# Designing a minibinder for a Haladaptatus DUF7344 protein

The target is a DUF7344 domain-containing protein from Haladaptatus, possibly just one domain of it.

Target sequence: MKPVNTVHQPLSVDTACALLAHQHRRVILEHLQKTERGTATLSELTTSIQTQGDEIESAQQGRSVLLHQHLPKLADHGLIDYDHRSETVRYRDDSQIERLLELGRFYK

Starting binder sequence: MEALERLLARLGPEEARRVRREYRRLRRRLEREFREPELSPEEERLYDTLFDAGFIYLVLVNGPRADFRRIYRAMKRAIRRELREFAEEKARQ

Folding the sequences together gives this model.
């Protein structure tokens, strides 16, 4: 019997809403969805939350928030993989996250 | 349900009453929209999950003063699409 591969199970409603409640995490995931391969460098994501994210005053602050808060949280729930050597983030598709982000776009 | 009550607990009393009223109104309206064809039990579970997640999410993101007409339209569009995709997937099985 193989272990269940959790990357094929969508996040619960409560978990997905909690992850998406923070504006920075919406910016991060929307950025990743727009790329052809679902990847972005830490530098690219830092620029995105610095320009679009509330309360980010410097690139240094934005990088710190990504590394110590948002990327670990997203990785813990299987939404991204972070490679510290290349400083590259890869998005792992999740149907619940995609549904909610799309719903937000329908609202706009 | 618990997720809605957690959202309402974060709001002031006037805002919570308004959001709860709009939740009930939109739920009734969308239930009428999707009454026919009659949903299977699986489709009903999908509908219920999408409605609650969508309402809570849109209020969390856009605030308690969100435009509930826009919420209604966005949710109707999203639910209609998901039910269609579900039916198409079942037909391929």
């Amino acid at each position: 019997m193989k272990p269940v591969n959790t990357v094929h199970q969508p996040l619960s409603v409560d978990t997905a809403c909690a992850l998406l409640a923070h504006q920075h995490r919406r910016v991060i995931l929307e950025h990743l969805q727009k790329t052809e391969r679902g990847t972005a460098t830490l530098s690219e994501l830092t620029t995105s939350i610095q320009t679009q994210g509330d309360e980010i005053e410097s690139a240094q602050q934005g990088r710190s928030v990504l590394l110590h808060q948002h990327l670990p949280k997203l990785a813990d729930h299987g939404l991204i993989d972070y490679d510290h050597r290349s400083e590259t983030v890869r998005y792992r598709d999740d149907s619940q996250i995609e549904r909610l982000l799309e719903l937000g776009r329908f609202y706009k | 349900m618990e997720a809605l009550e957690r959202l309402l607990a974060r709001l002031g009393p006037e805002e919570a009453r308004r959001v709860r009223r709009e939740y009930r109104r939109l739920r009734r309206r969308l239930e009428r929209e999707f009454r026919e064809p009659e949903l299977s039990p699986e489709e009903e579970r999908l509908y219920d999950t999408l409605f609650d997640a969508g309402f809570i999410y849109l209020v969390l993101v856009n605030g308690p003063r969100a435009d509930f007409r826009r919420i209604y339209r966005a949710m109707k569009r999203a639910i209609r699409r998901e039910l269609r995709e579900f039916a198409e997937e079942k037909a391929r099985q």

All structures and binding outcomes here come from computed models of the complex, and none has been measured.

## Helix 3 opposite the target's Leu20 and Arg26

One would expect the Y57L mutant to bind far more weakly than the starting design, which serves as the current lead. Tyr57, on binder helix 3, rests against the target's Leu20 and Leu100. With leucine in its place, the model finds no reliable arrangement for the complex. Leucine is hydrophobic but shorter and branched, so the likely lesson is that this site needs the reach and flat surface of an aromatic ring. Tyr57 stays.

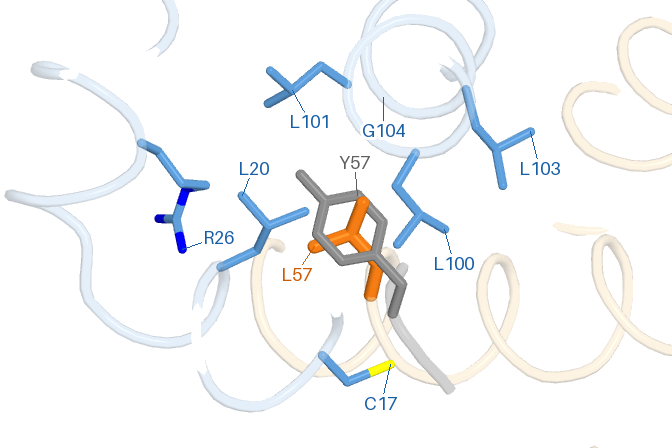
Y57L near the target's Leu20, Arg26 and Leu100, with the old side chain in gray, the new one in orange and target residues in blue. The close-ups each come from a single predicted structure, whose polar contacts are dashed; only those that persist from model to model count as bonds in the text.

Against the current lead, V61D likely ties on binding. Val61, one turn further along helix 3, packs against the target's Arg26. Aspartate forms a salt bridge with that arginine but also sits close to the like-charged Glu30, and the attraction and repulsion may cancel. On helix 1, binder Arg6 loses its salt bridge to the target's Asp14, while binder Ala3 and Glu2 come close to that residue. The edit is not kept.

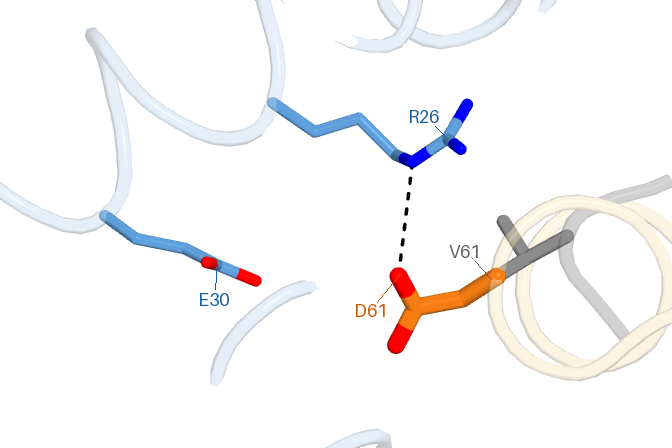
V61D with the target's Arg26 and Glu30.

## The binder's contacts with Arg99 and Tyr107

For E82Y, predicted binding to the target goes up. Glu82, on binder helix 4, lies against the target's Arg99 and forms a salt bridge with it. Tyrosine gives up the charge pair, keeps the packing and adds a hydrogen bond to the target's Glu102. Binder Ala3 and Arg6 also gain packing against the target's Val13 and Asp14. A ring laid along an arginine may be worth more here than a salt bridge that water can compete for. This mutant becomes the current lead.

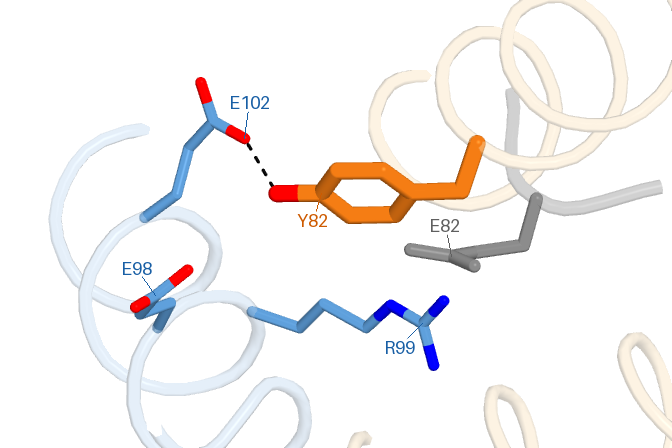
E82Y with the target's Glu98, Arg99 and Glu102.

Checked in silico, N62Q looks like a wash. Asn62 on helix 3 packs against the target's Tyr107, and glutamine does the same. The extra methylene moves the amide outward without finding a new partner, which fits the unchanged prediction. The current lead keeps Asn62.

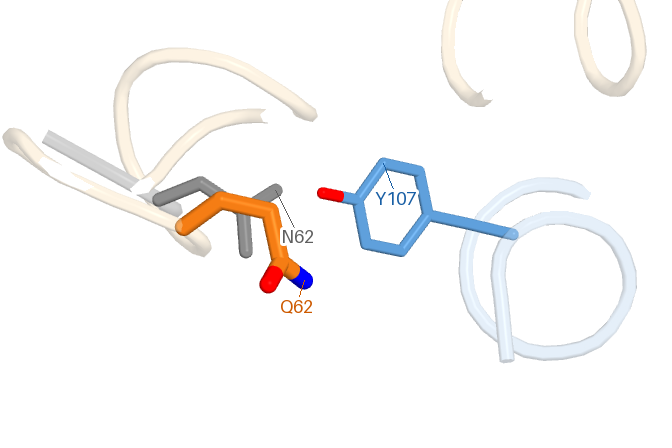
N62Q beside the target's Tyr107.

For Y57W/Y82D, computed binding is lower. Tryptophan at 57 keeps the contacts with the target's Leu20 and Leu100, extends to Cys17, Arg26 and Gly104, and hydrogen bonds to the Leu20 backbone. Aspartate at 82 restores a salt bridge to Arg99 but loses the tyrosine's hydrogen bond to Glu102. Elsewhere, binder Glu85 pairs with Arg99 and binder Ala53 reaches Leu100, while binder Leu60 leaves Cys17.

A longer set of contacts evidently does not guarantee a better prediction. The larger ring may crowd its site, or removing Tyr82 may undo the earlier gain. These causes cannot be separated, and neither edit is carried forward.

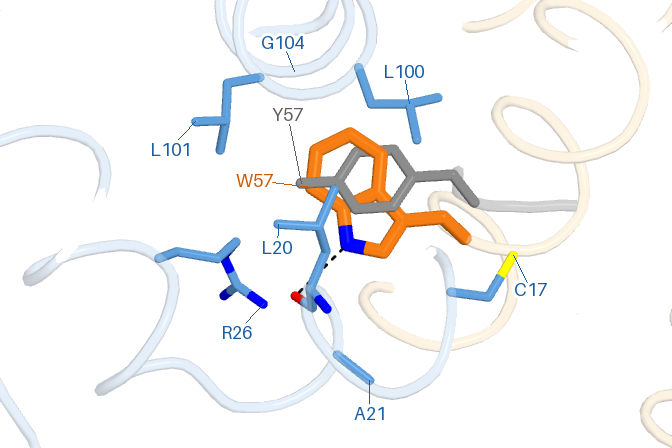
Y57W with surrounding target residues, including Cys17, Leu20, Arg26, Leu100 and Gly104.

The L50Y mutant is expected to bind about as tightly as the current lead. Leu50 on helix 3 packs against the target's Arg99. Tyrosine preserves that packing and adds a hydrogen bond to the same residue. The new bond may simply replace one that the arginine would otherwise make with water. Leu50 is retained.

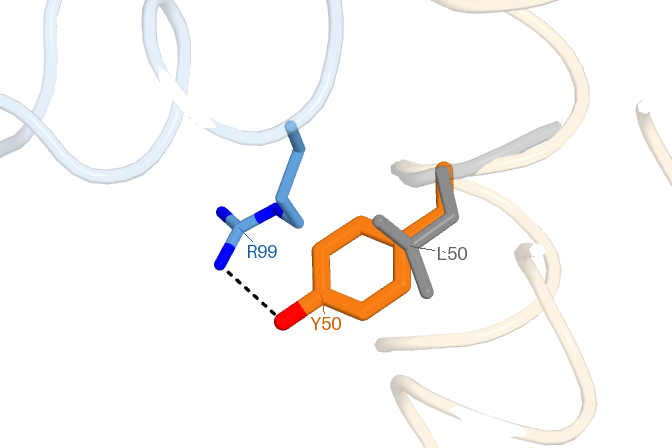
L50Y next to the target's Arg99.

R65L likely draws level with the current lead on binding. Arg65 sits in the binder loop between helices 3 and 4 and only grazes the target's Tyr107. Leucine makes no lasting contact with the target. This position seems too peripheral for the swap of charge for hydrophobicity to matter, and the edit is set aside.

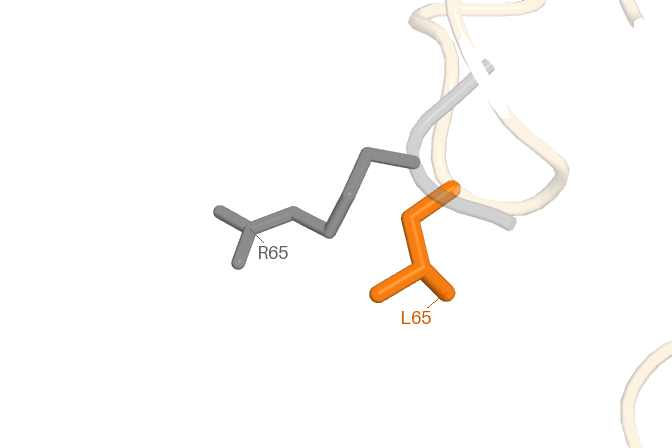
R65L, with no target residue near enough to be drawn.

## Binder positions 57 and 61

For Y57F, the predicted direction of binding is flat. Phenylalanine maintains the tyrosine's packing against the target's Leu20 and Leu100 and also touches Arg26. The hydroxyl therefore appears dispensable. Set beside the leucine mutant, this points to the ring as the important part of the side chain. The current lead is unchanged.

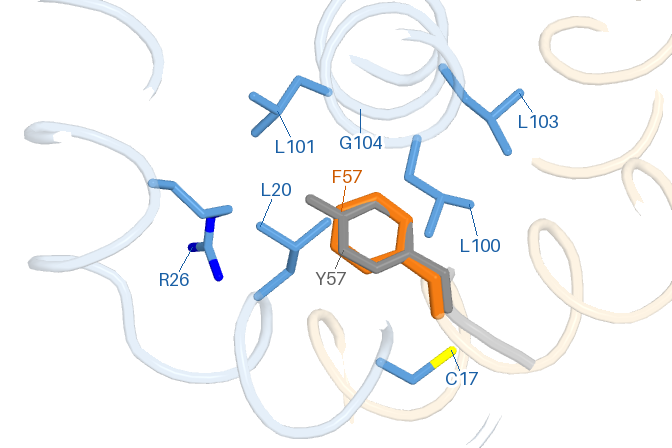
Y57F among target residues that include Leu20, Arg26 and Leu100.

In the model, V61E looks like a large downgrade in binding. Like aspartate before it, glutamate replaces the valine's packing against the target's Arg26 with a salt bridge and lands near Glu30. Helix 1 contacts rearrange too: binder Arg6 loses both its packing and its salt bridge with Asp14, and binder Ala3 leaves Val13 for Asp14 and Cys17.

The longer acid may fit only by shifting the binder. However, the aspartate mutant has the same local charge pattern and also loses the Arg6 salt bridge, so the contacts do not fully explain the difference. Val61 stays.

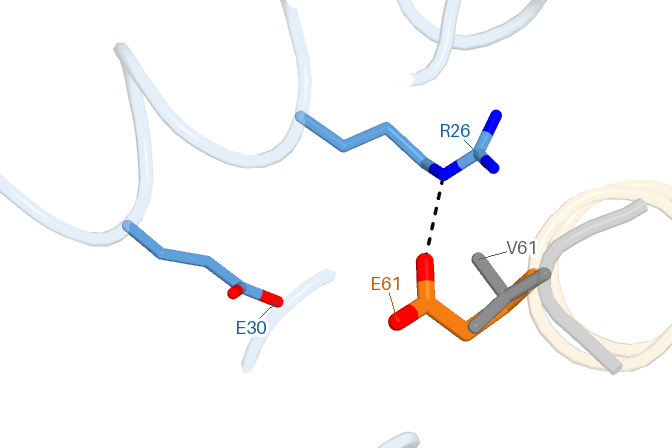
V61E with the target's Arg26 and Glu30, the old binder laid onto the new pose.

## The target helix from Arg99 to Tyr107

With A78F, modelled binding to the target is higher. Ala78 on binder helix 4 touches only the target's Phe106. Phenylalanine keeps that contact and reaches Leu103 and Arg99, probably filling space that the methyl group left open along the target helix. Aromatic and aliphatic neighbors suit such a ring well. The hydrogen bond between binder Asp67 and Tyr107, which involves backbone atoms, is lost without cancelling the gain. This mutant is the new current lead.

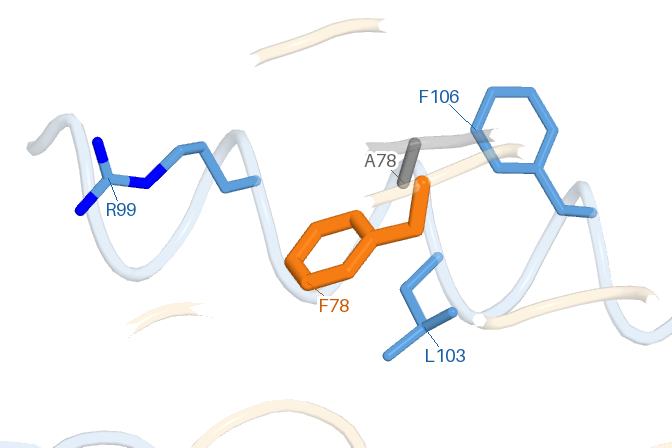
A78F with the target's Arg99, Leu103 and Phe106.

One would expect L50I to bind more weakly than the current lead. Leu50 lies against the target's Arg99, whereas isoleucine has no stable contact with the target. The two are the same size, but isoleucine branches closer to the backbone and may not reach the arginine as leucine and tyrosine do. The Asp67 hydrogen bond to Tyr107 returns, yet does not make up the loss. The edit is dropped.

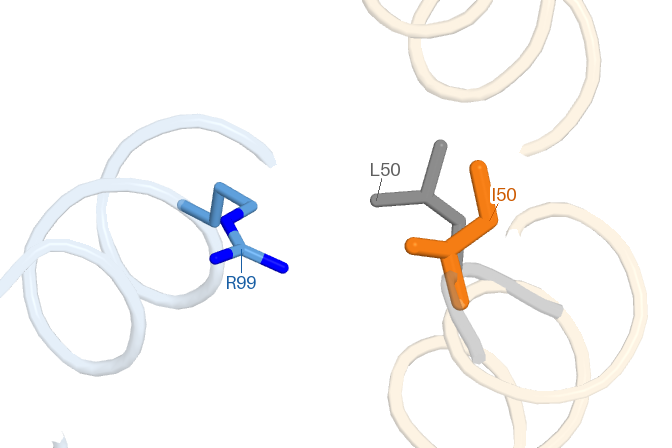
L50I near the target's Arg99.

Against the current lead, A74L likely loses on binding by a wide margin. Ala74 on helix 4 sits against the target's Phe106 and Tyr107, and leucine gains no additional partner. Binder Arg77 loses Phe106 and binder Leu60 loses Cys17, while binder Glu2 comes near the like-charged Asp14. New contacts from Tyr57 and Asp67 do not compensate. The alanine probably fills its space already, so extra bulk may pry the helices apart. Ala74 remains.

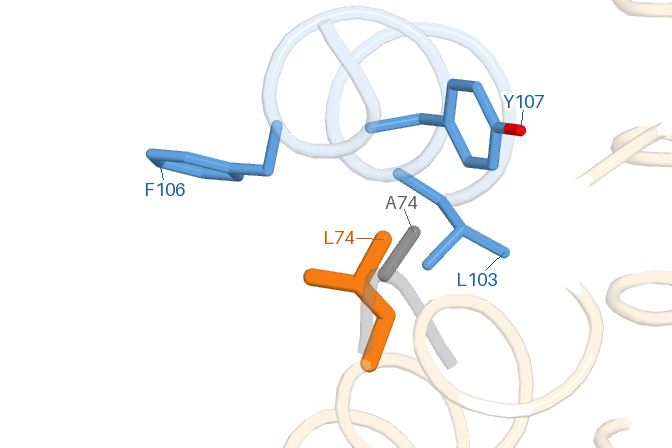
A74L with the target's Leu103, Phe106 and Tyr107.

For L58A, the predicted direction of binding is steeply downward. Leu58 on helix 3 packs against the target's Leu103 and Tyr107. Once it is trimmed to alanine, the complex can no longer be modelled with confidence. Removing the leucine presumably leaves a cavity in the hydrophobic middle of the interface. The current lead keeps Leu58.

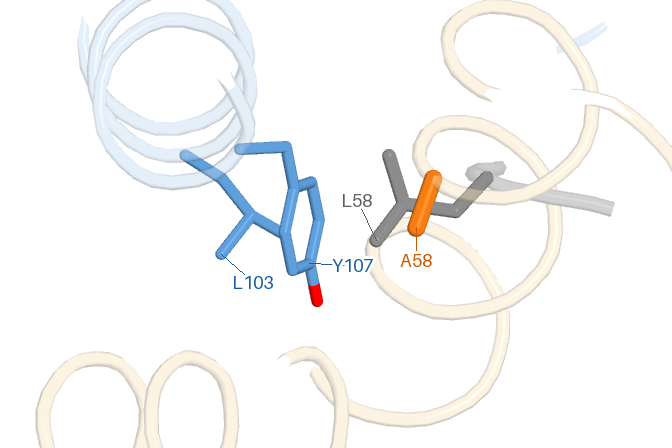
L58A with the target's Leu103 and Tyr107.

Checked computationally, L58A/R81L looks like a severe downgrade in binding. It removes the Leu58 side chain again and also takes away the salt bridge between binder Arg81, on helix 4, and the target's Glu102. No trustworthy pose emerges. Since L58A does this alone, the mutant shows only that R81L fails to rescue it, and the value of the salt bridge remains open. Both edits are discarded.

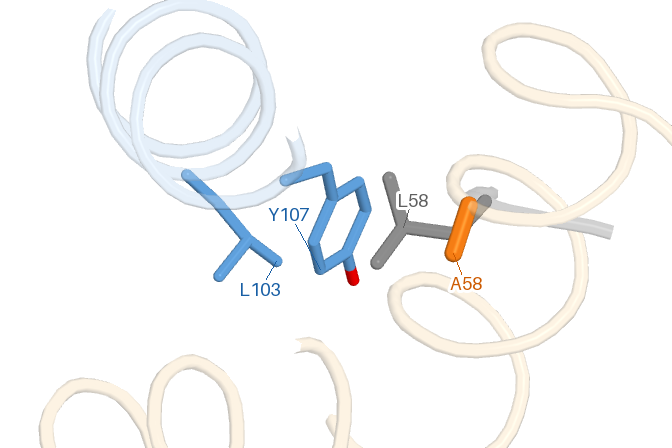
The L58A edit of the double mutant, with the target's Leu103 and Tyr107.

## Helix 3 between the target's Cys17 and Tyr107

For Y57F/N62H, predicted binding is higher. In the current lead, Tyr57 touches the target's Cys17, Leu20 and Leu100. Phenylalanine leaves Cys17, keeps both leucines and adds Arg26, Leu103 and Gly104. Histidine at 62 packs against Tyr107 as asparagine did, now with an aromatic ring.

Losing the hydroxyl may let the ring at 57 settle better, and histidine may be a better match for the tyrosine. Y57F alone was neutral, which hints at a role for His62, but that comparison predates Phe78 and N62H is never tried alone. The credit goes to the pair, and both edits enter the current lead.

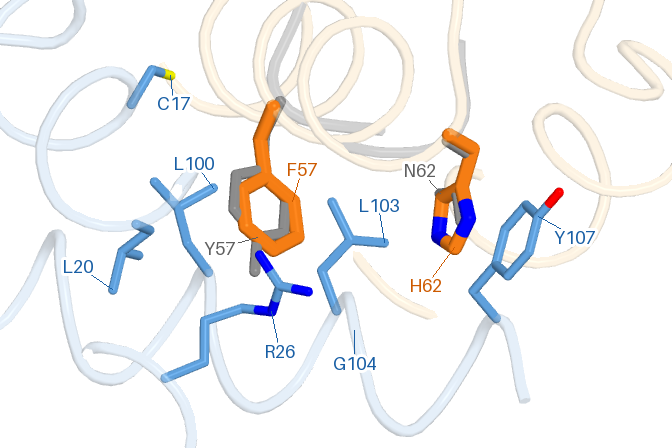
Y57F and N62H with target residues including Leu20, Arg26, Leu100, Leu103 and Tyr107.

The L60R mutant is expected to bind more tightly than the current lead. Leu60 on helix 3 touches the target's Cys17. Arginine keeps this contact and extends across Ala18 and Ala21, while binder Ala3 gains packing against Val13. No new salt bridge appears, so the benefit probably comes from the long side chain covering a patch of small target residues, with its charged tip free to stay hydrated. The edit is carried forward.

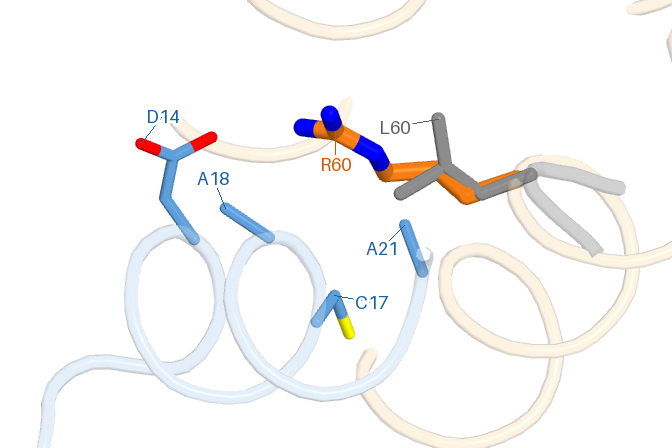
L60R with the target's Asp14, Cys17, Ala18 and Ala21.

## Around the target's Glu102, Phe106 and Tyr107

H62G/F78M likely falls far behind the current lead on binding. Glycine at 62 barely reaches the target's Tyr107, which histidine packed against. Methionine at 78 holds on to Leu103 and Phe106 but loses Arg99. Binder Val61 also comes away from Arg26, and added contacts from binder Asp67, Arg81 and Tyr82 do not offset the losses. Two rings disappear at once and glycine may also loosen helix 3, so the cost cannot be assigned to either edit. Neither is kept.

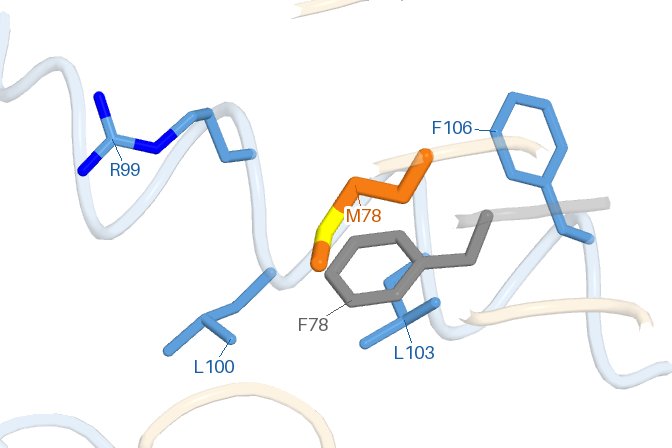
The F78M edit of the double mutant, with the target's Arg99, Leu100, Leu103 and Phe106.

For A74I, the computed direction of binding is downward. Isoleucine touches the same target residues as alanine, Phe106 and Tyr107, but nearby binder Ile71 loses its contact with Tyr107. A hydrogen bond from binder Tyr82 to Glu102 is not enough to compensate. As with leucine here, a larger side chain seems to displace its neighbors from the target. Ala74 stays.

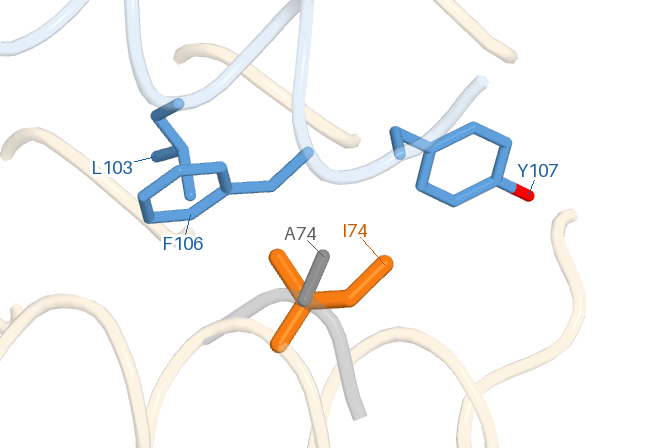
A74I with the target's Leu103, Phe106 and Tyr107.

In silico, R81K looks like an even trade for binding. Lysine preserves the arginine's salt bridge to the target's Glu102 and also packs against it, and binder Tyr82 gains a hydrogen bond to the same glutamate. Either positive side chain appears to serve, so the current lead keeps Arg81.

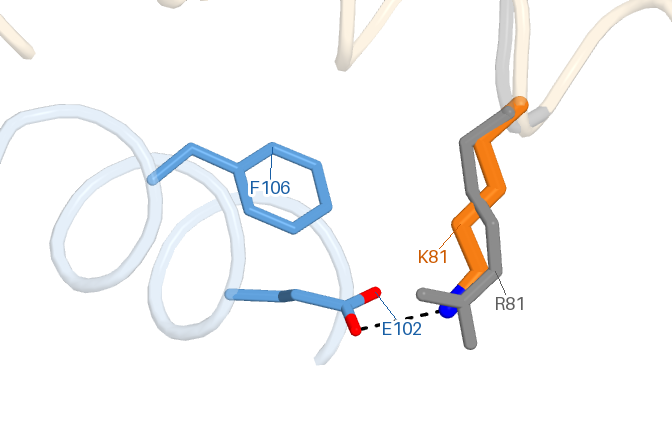
R81K with the target's Glu102 and Phe106.

## The whole interface

The best design carries Y57F/L60R/N62H/A78F/E82Y. It is predicted to bind far better than the starting design, and its interface is modelled with confidence.

Final binder sequence: MEALERLLARLGPEEARRVRREYRRLRRRLEREFREPELSPEEERLYDTLFDAGFIFLVRVHGPRADFRRIYRAMKRFIRRYLREFAEEKARQ

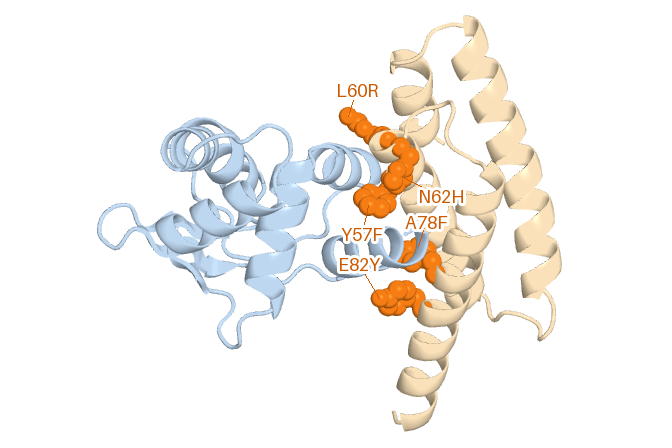
The whole final complex, with the target in pale blue, the binder in pale orange and the side chains that differ from the start as orange spheres.

The predictions favor a hydrophobic center on binder helix 3. Position 57 calls for a phenylalanine or tyrosine ring against the target's Leu20 and Leu100, and position 58 for a side chain with the bulk of leucine against Leu103 and Tyr107. Shrinking either is among the most damaging changes modelled. Around this center, the predictions favor a long arginine at 60 across Cys17, Ala18 and Ala21, and histidine at 62 against Tyr107, the latter supported only in combination with Phe57. Position 50 should reach Arg99, as leucine and tyrosine do and isoleucine does not.

On helix 4, the predictions favor aromatic residues where there is room: phenylalanine at 78 against the target's Arg99, Leu103 and Phe106, and tyrosine at 82 along Arg99. Position 74 is best kept as small as alanine where it meets Phe106 and Tyr107. Arginine or lysine at 81 can pair with Glu102.

The changes to avoid are bulk at 74, lost packing at 50, 57 or 58, and glutamate in place of Val61, where the target's Glu30 lies beside Arg26. In these models, an added salt bridge or hydrogen bond is an unreliable guide, and this target responds best to side chains whose size and shape match the space available.